A glutamate on a helix of SecB stands out at this binding site, a negative charge flanked by an arginine and a run of nonpolar side chains. The target is SecB, the preprotein translocase subunit, from Flavobacterium, and the binder is a 70-residue miniprotein. All structures and binding outcomes here come from computation, and none is measured.

Target sequence: MSDNNKTYKLKSLSLIESNFRREAEIDFSIEIENEIDIDIQHTLIANDVIITLQVDLIGKYKRKKLFRFTTKYLGVFEIGNEDILPVEKFVEANGPAIMYPFIREHIAGTSLKAGMKPVLLPPVNFIKLSLDNKAKKALSK

Starting binder: GEEEEIEYLKELLRKLEEGGYIAESVVERMFERLDSNDPERKKIVIDDYLEFAYNMMYFLRINLGIDLEV

Folding the sequences together gives this model.
């Protein structure tokens, strides 16, 4: 039975990697600089696209690393009507944007358990991130 | 308050699940997190799950022309 109005559906969302480390002694009165790196990968399996969203977050002060998070989420999406929204466009922005709040929640929760102020990830423009990654890859062989 | 915010969020999530945009099992796990007795974690979960729901609603409206009523 064909469904011309079929939309993308989030079937499953799983935390598949969570690594956290901090210095035992941190001066919480200082202004810590957060360095963020985001990696997006995907795989097509049958009628699904699997998106892996990874965030690396390093808290630094004067070049000293005070804490680090590495967090990876796996989202399984049933592919919708590709004539309306091709899967290639979905994985570049829409899927990651749907998944990102879950990573933010995890990092904030972990930082609270670690006796820190909640570390809150900033908003991300995944369209711009995708364009920047493509330009960087084209320059580096 | 918080209780009203949680009920509003659950309604958003139910609408998303009824429309077929989120699997029931995903919504069930989100409800479990929202019903937690840990008050510090609960506030974080509410805020982030509201953002998730709004991102889903925005995606549906802008990219697919679908408006959900809440």
């Amino acid at each position: 039975m064909s469904d011309n109005n079929k939309t993308y559906k989030l079937k499953s969302l799983s935390l598949i990697e969570s690594n956290f480390r901090r210095e035992a002694e941190i001066d919480f009165s200082i202004e810590i600089e957060n360095e963020i790196d985001i990696d997006i990968q995907h795989t097509l399996i049958a009628n699904d696209v699997i998106i892996t969203l990874q965030v690396d977050l390093i808290g630094k002060y004067k070049r000293k690393k005070l804490f680090r998070f590495t967090t990876k989420y796996l989202g399984v999406f049933e592919i919708g009507n590709e004539d309306i929204l091709p899967v290639e466009k979905f994985v570049e922005a829409n899927g990651p944007a749907i998944m990102y709040p879950f990573i933010r929640e995890h990092i904030a929760g972990t930082s609270l358990k670690a006796g820190m102020k909640p570390v809150l990830l900033p908003p991300v423009n995944f369209i711009k991130l995708s364009l920047d990654n493509k330009a960087k890859k084209a320059l580096s062989k | 308050g918080e209780e009203e915010e949680i009920e509003y969020l659950k309604e958003l999530l139910r609408k998303l699940e009824e429309g077929g945009y989120i699997a029931e099992s995903v919504v069930e796990r989100m409800f479990e997190r929202l019903d937690s007795n840990d008050p510090e974690r609960k506030k974080i979960v509410i805020d982030d799950y509201l953002e998730f729901a709004y991102n889903m609603m925005y995606f549906l409206r802008i990219n697919l022309g679908i408006d959900l009523e809440v």

That glutamate is the target's E105. In the starting model, the binder's third helix lies along the target's helical face, including I98, P101, F102, R104 and E105, while a binder loop runs beside the target strand that holds K9, L10 and K11. Each candidate is made from the running best and compared with it.

## Candidate 1: N63Y

Good or bad for binding: N63Y?

Prediction: Bad. The binder's N63, late in the third helix, only grazes the target's I84 and N94. With tyrosine there, the complex cannot be modelled reliably. The ring may be too bulky, but there are no dependable new contacts to confirm this.

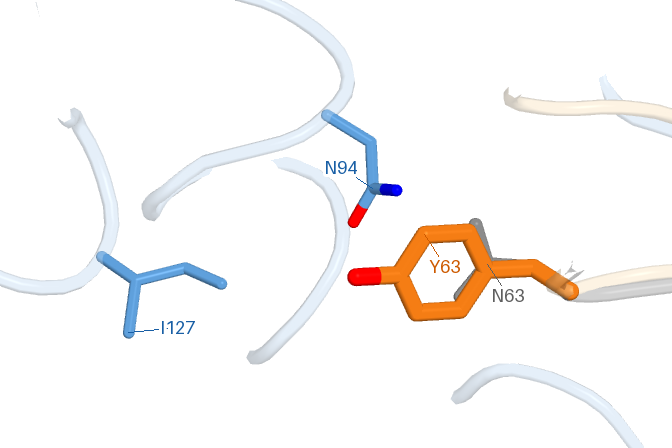
N63Y near the target's N94 and I127, with the old side chain gray, the new one orange and target residues blue. These views use one predicted model apiece and draw its polar contacts as dashes; some don't hold up in repeat predictions, and the text doesn't count them.

## Candidate 2: Y49F

Does Y49F render the binder less effective at binding the target?

Prediction: No; about equally effective. Both rings rest against the target's F102 from the third helix, which suggests that the tyrosine hydroxyl adds little. The running best keeps Y49.

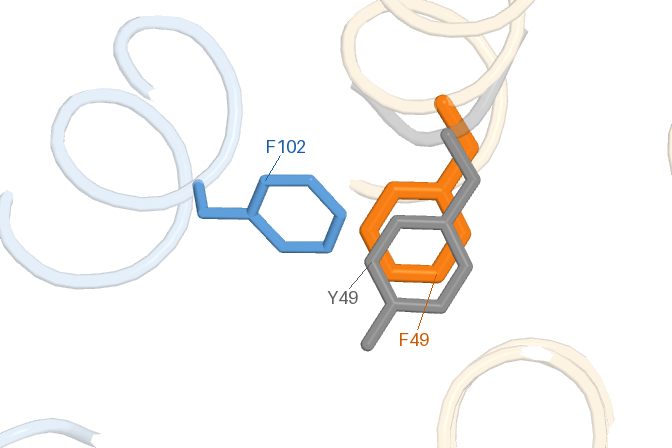
Y49F beside the target's F102.

## Candidate 3: V45A

Is V45A harmful or helpful to the complex with the target?

Prediction: Harmful. The binder's V45, also in the third helix, leans on the target's E105, and the alanine version has no trustworthy placement. A lone methyl group may be too short to cover the glutamate's carbon stem.

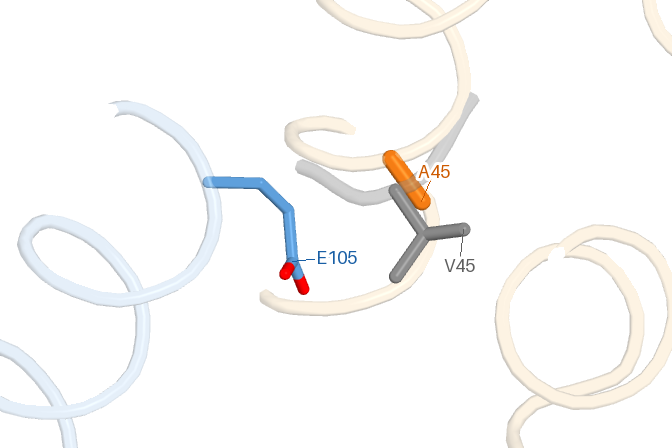
V45A beside the target's E105.

## Candidate 4: V45R

Good or bad for binding: V45R?

Prediction: Neither good nor bad. Arginine keeps valine's contact with the target's E105 and adds a salt bridge to it. The binder's R33 and R41 already pair with that glutamate, so more positive charge may offer little. V45 stays.

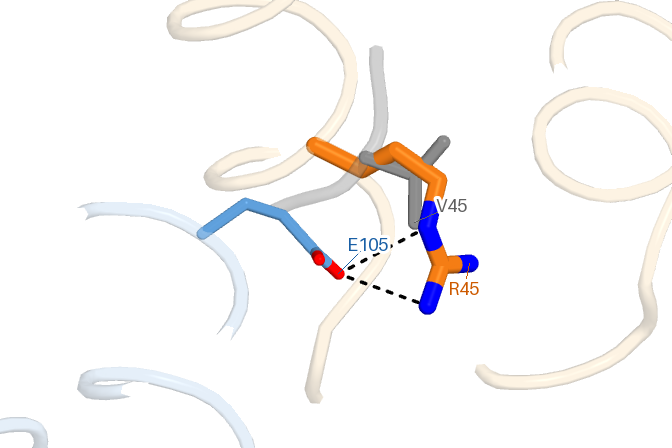
V45R with the target's E105.

## Candidate 5: I22Y

Does I22Y render the binder less effective at binding the target?

Prediction: Yes, less effective. The binder's loop residue I22 only brushes the target's K9 and L10, and tyrosine leaves the binding arrangement uncertain. Such light contacts do not explain the loss.

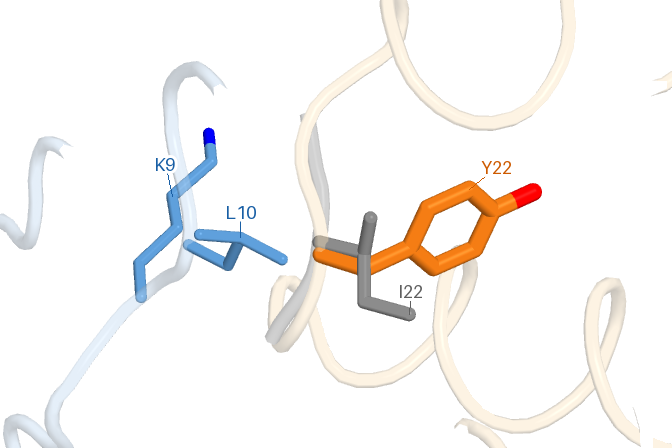
I22Y laid onto the earlier design's pose, near the target's K9 and L10.

## Candidate 6: Y21V

Is Y21V harmful or helpful to the complex with the target?

Prediction: Neither; roughly neutral. Valine gives up the ring's contact with the target's T7 but keeps the loop's backbone hydrogen bond to the target's L10. That bond needs no particular side chain, and the lost contact appears dispensable here. The running best is still the starting design.

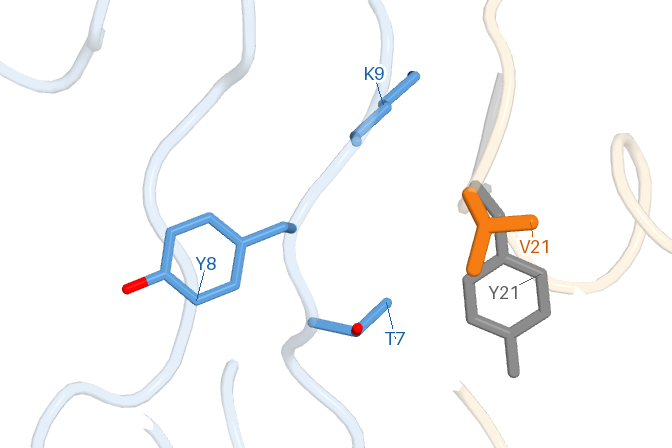
Y21V alongside the target's T7, Y8 and K9.

## Candidate 7: Y21F, A23E, I44Y

Good or bad for binding: Y21F, A23E and I44Y together?

Prediction: Good. In the binder's loop, F21 keeps tyrosine's contacts with the target's T7 and L10. E23 retains alanine's contacts with the target's L10 and K11, and adds packing and a salt bridge with K9.

On the third helix, Y44 leaves the target's E105, stays against A108 and L112, and reaches P118 and L120, a nonpolar patch suited to a broad ring. The charge pair and the wider packing could both help, but neither is tested alone. All three mutations enter the running best.

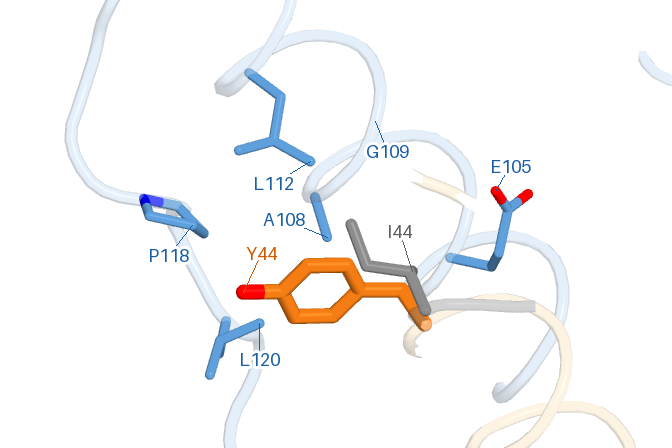
I44Y among the target's E105, A108, G109, L112, P118 and L120.

## Candidate 8: F52Y

Does F52Y render the binder less effective at binding the target?

Prediction: Yes, far less effective. The binder's F52 nestles from the third helix among the target's L10, I98, P101 and F102. With tyrosine, no dependable complex emerges. This nonpolar pocket probably lacks the room or the hydrogen-bond partner that a hydroxyl needs.

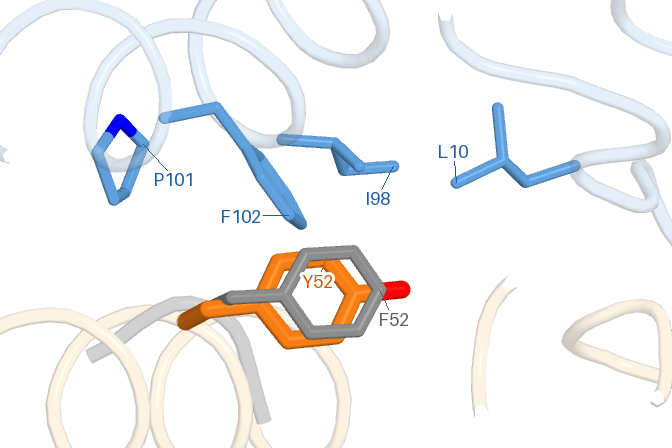
F52Y amid the target's L10, I98, P101 and F102.

## Candidate 9: R41F, D48L, E51Q

Is the combination of R41F, D48L and E51Q harmful or helpful to the complex?

Prediction: Harmful. Three charges leave the third helix. F41 touches the target's E105 and G109 but loses arginine's salt bridge to E105. L48 stays against the target's R104 and E105, without aspartate's salt bridge to R104, hydrogen bond to the E105 backbone or contact with P101. Q51 also leaves P101, and its salt bridge to R104 becomes a hydrogen bond.

Meanwhile, the binder's Y49 gains contact with the target's E105 as V45 loses it. The missing charge pairs are a plausible cause, though their shares are unknown.

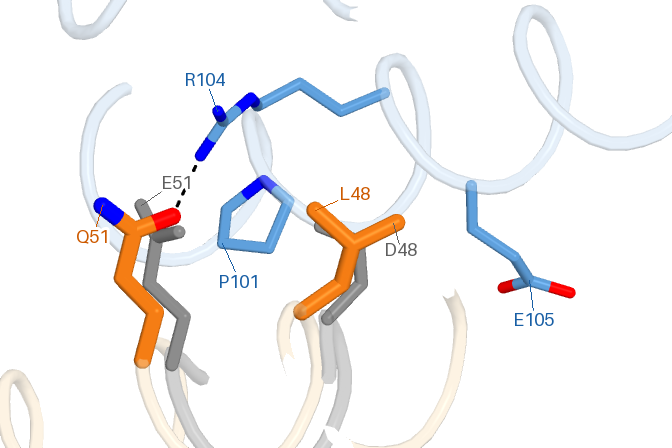
D48L and E51Q facing the target's P101, R104 and E105.

## Candidate 10: Y44D, D48N, F52Y

Good or bad for binding: Y44D, D48N and F52Y together?

Prediction: Very bad. The model cannot place this binder with confidence. Y44D swaps the ring on the target's L112 patch for a small charged group, and D48N neutralizes a partner of the target's R104. F52Y brings a large predicted loss by itself, so the cost of the other two cannot be read from this result.

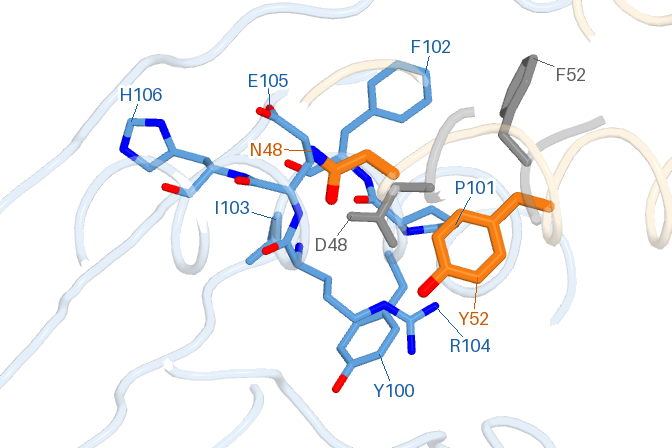
F52Y and D48N laid onto the earlier design's pose, by the target's Y100 through H106.

## Candidate 11: D47E

Does D47E render the binder less effective at binding the target?

Prediction: No, more effective. Neither side chain at this third-helix position makes lasting contact with the target, so contacts do not explain the gain. Glutamate generally suits helices better than aspartate and may steady this one. D47E joins the running best.

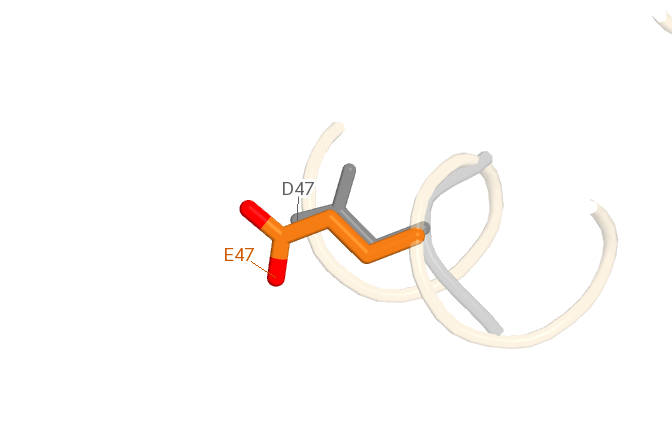
D47E, with no target residue close enough to be drawn.

## Candidate 12: V26Y, R41H, Y44F

Is the combination of V26Y, R41H and Y44F harmful or helpful to the complex?

Prediction: Very harmful. V26Y enlarges a second-helix residue that rests on the target's S12. R41H replaces a salt-bridge partner of the target's E105 with a shorter, mostly neutral side chain, and Y44F removes the hydroxyl from the ring near the target's P118 and L120. The resulting complex is too uncertain to show which change matters.

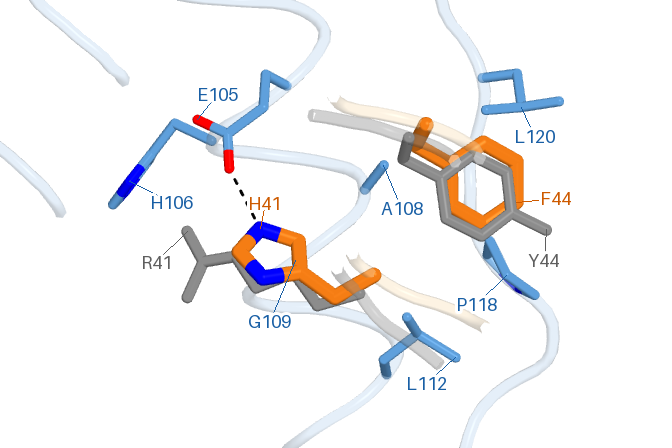
Y44F and R41H near the target's E105, A108, L112, P118 and L120.

## Candidate 13: L64F

Good or bad for binding: L64F?

Prediction: Very good. At the end of the third helix, the binder's L64 touches the target's T7 and I84. Phenylalanine keeps both and extends to K6, Y8 and L85. Its flat, nonpolar ring seems to fill the space between these two target loops more completely. L64F is carried forward.

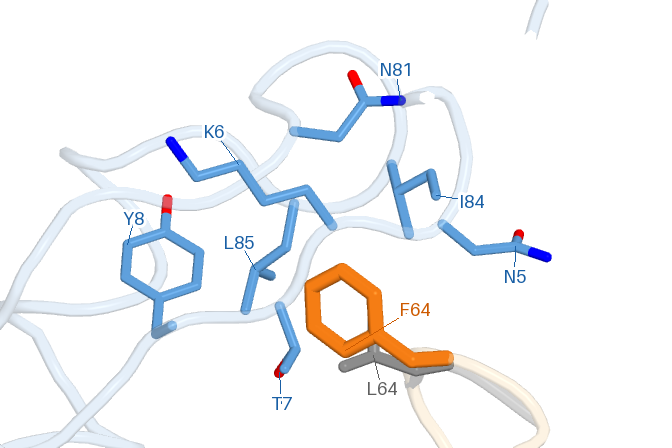
L64F among the target's K6, T7, Y8, I84 and L85.

## Candidate 14: E40V

Does E40V render the binder less effective at binding the target?

Prediction: Yes, less effective. In the loop before the third helix, both side chains touch the target's L112. With valine, however, the binder's Y44 loses the target's A108, and the binder's R41 sits near the target's like-charged K113. Glutamate may help position these neighbours or offset their positive surroundings.

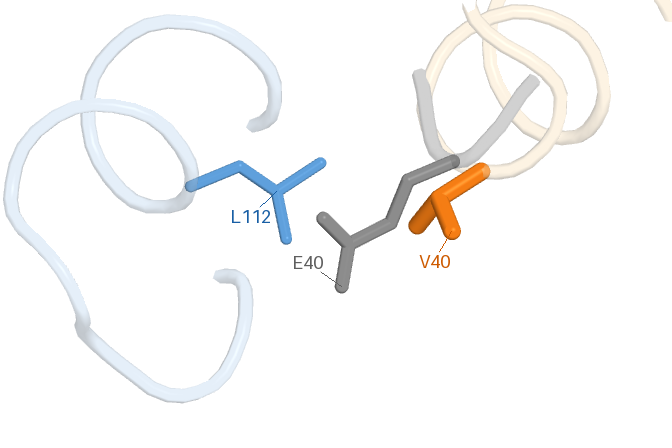
E40V next to the target's L112.

## Candidate 15: E23K, M56Y, F64R

Is the combination of E23K, M56Y and F64R harmful or helpful to the complex?

Prediction: Very harmful. The binder's K23 keeps the contacts with the target's L10 and K11 but loses K9, salt bridge included. Y56 keeps methionine's contact with the target's I98, adds L10, and hydrogen-bonds to the Y8 and L10 backbone. R64 bonds to the target's backbone at K6 and E82 and still touches K6 and T7, but abandons Y8, I84 and L85.

The binder's V26, F59 and L60 also lose the target's S12, Y8 and T7, respectively. The new hydrogen bonds apparently cannot repay the lost packing and charge pairing.

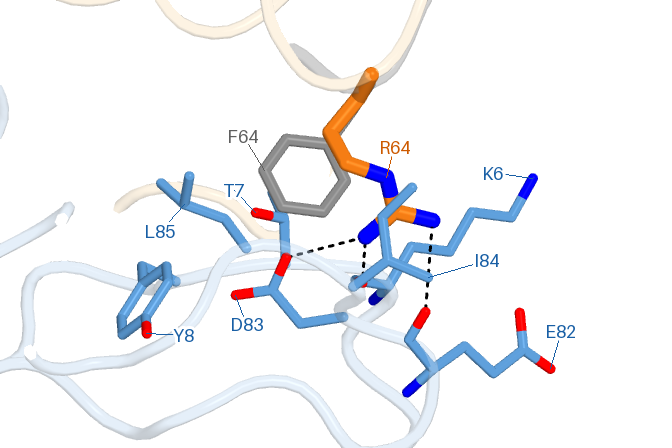
F64R by the target's K6, T7, Y8, E82, I84 and L85.

## Candidate 16: E23R, R29Y, E40L

Good or bad for binding: E23R, R29Y and E40L together?

Prediction: Very bad. The binder's R23 keeps the backbone bond to the target's L10, but loses the K9 salt bridge and puts positive charge beside K11. On the second helix, Y29 drops arginine's hydrogen bond to the target's L13 backbone, and V26 loses the target's S12. L40 only skims the target's L112. Both positive replacements at binder position 23 accompany large predicted losses, consistent with repulsion, though neither comes alone.

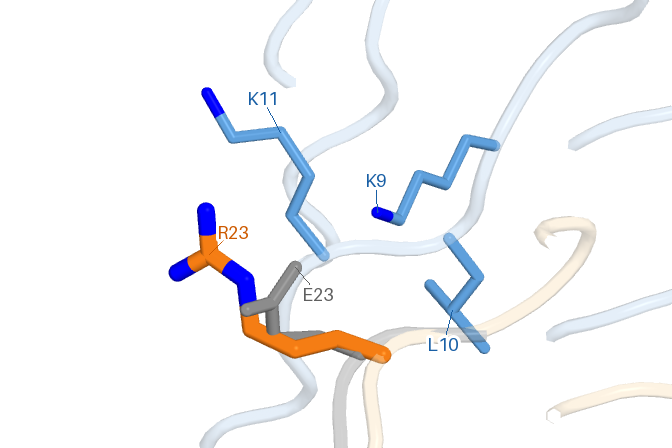
E23R beside the target's K9, L10 and K11.

## Candidate 17: F21D, D48H, I66H

Do F21D, D48H and I66H render the binder less effective at binding the target?

Prediction: Yes, far less effective. F21D replaces the ring against the target's T7 with a charge, and D48H removes an acid paired with the target's R104. I66H alters a binder loop residue with no lasting target contact. The variant has no reliable docked model, and the blame cannot be divided.

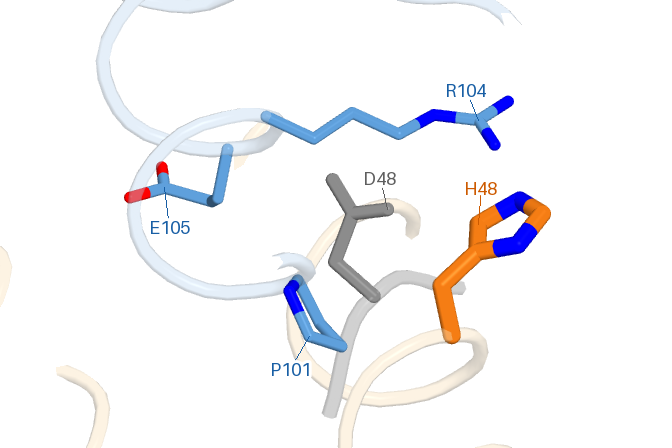
D48H laid onto the earlier design's pose, near the target's P101, R104 and E105.

## Candidate 18: R41F

Is R41F harmful or helpful to the complex with the target?

Prediction: Harmful. Phenylalanine spreads over the target's E105, A108, G109 and L112, but cannot form arginine's salt bridge with E105. With the mutation now isolated, that charge pair appears to be worth more than the wider nonpolar contact.

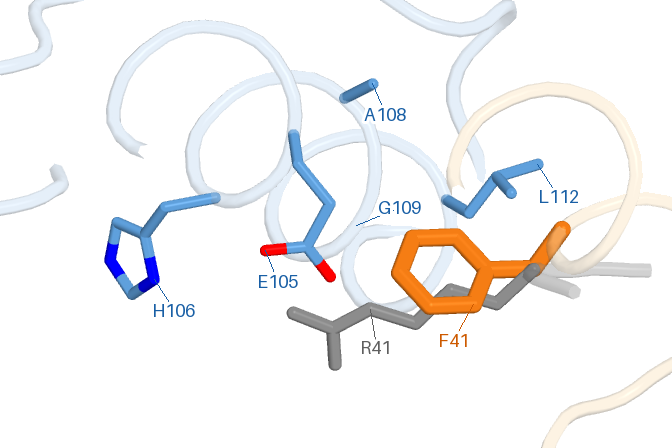
R41F over the target's E105, H106, A108, G109 and L112.

## Candidate 19: F21M

Good or bad for binding: F21M?

Prediction: Very bad. Methionine keeps both the contact with the target's T7 and the backbone bond to L10, so the contacts do not explain the drop. Nor is a ring clearly required, since valine matches tyrosine here in the starting design.

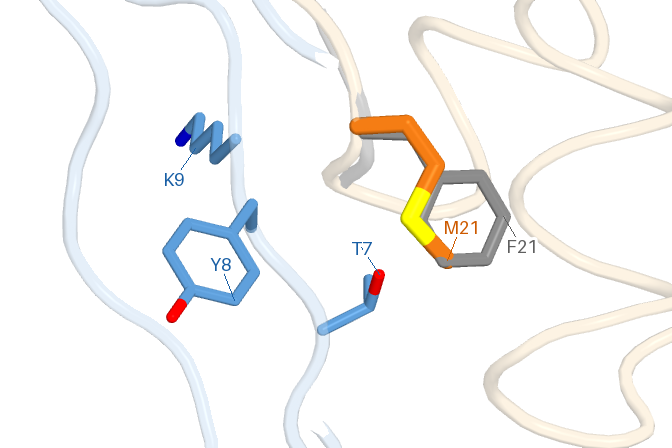
F21M alongside the target's T7, Y8 and K9.

## What the target wants

The best design overall is candidate 13, which carries Y21F, A23E, I44Y, D47E and L64F. It is predicted to bind far better than the start, with a confidently modelled interface.

Final binder: GEEEEIEYLKELLRKLEEGGFIEESVVERMFERLDSNDPERKKYVIEDYLEFAYNMMYFLRINFGIDLEV

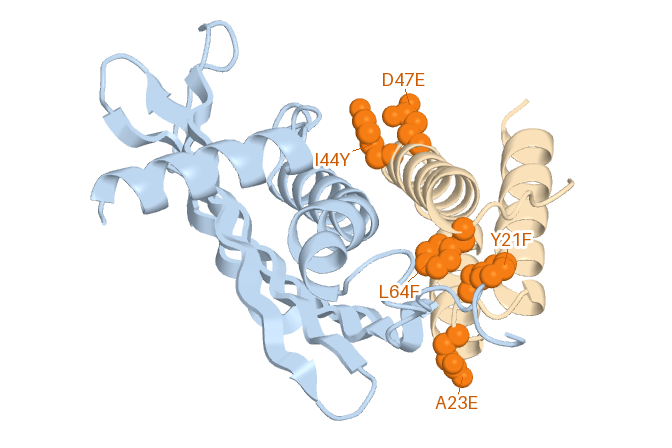
The whole final complex, with the target pale blue, the binder pale orange and side chains that differ from the start as orange spheres.

The predictions favor phenylalanine at binder position 52, in the pocket around the target's I98 and F102, and at 64, between the target's Y8 and I84. Either phenylalanine or tyrosine serves at binder position 49. Tyrosine at 44 covers the target's L112, P118 and L120, although its benefit is seen only in combination.

They also favor matched charges: arginine at binder position 41 for the target's E105 and, on less direct evidence, acids at 48 and 51 for R104 and at 23 for K9. Glutamate is preferred at binder positions 40 and 47, and 45 appears to need more than alanine. The binder's loop retains its backbone bonds to the target's L10.

The predictions argue against a hydroxyl on the ring at binder position 52, tyrosine at 22 or 63, methionine at 21, and trading the salt bridge at 41 for nonpolar bulk. More tentatively, they discourage positive charge at 23 or 64.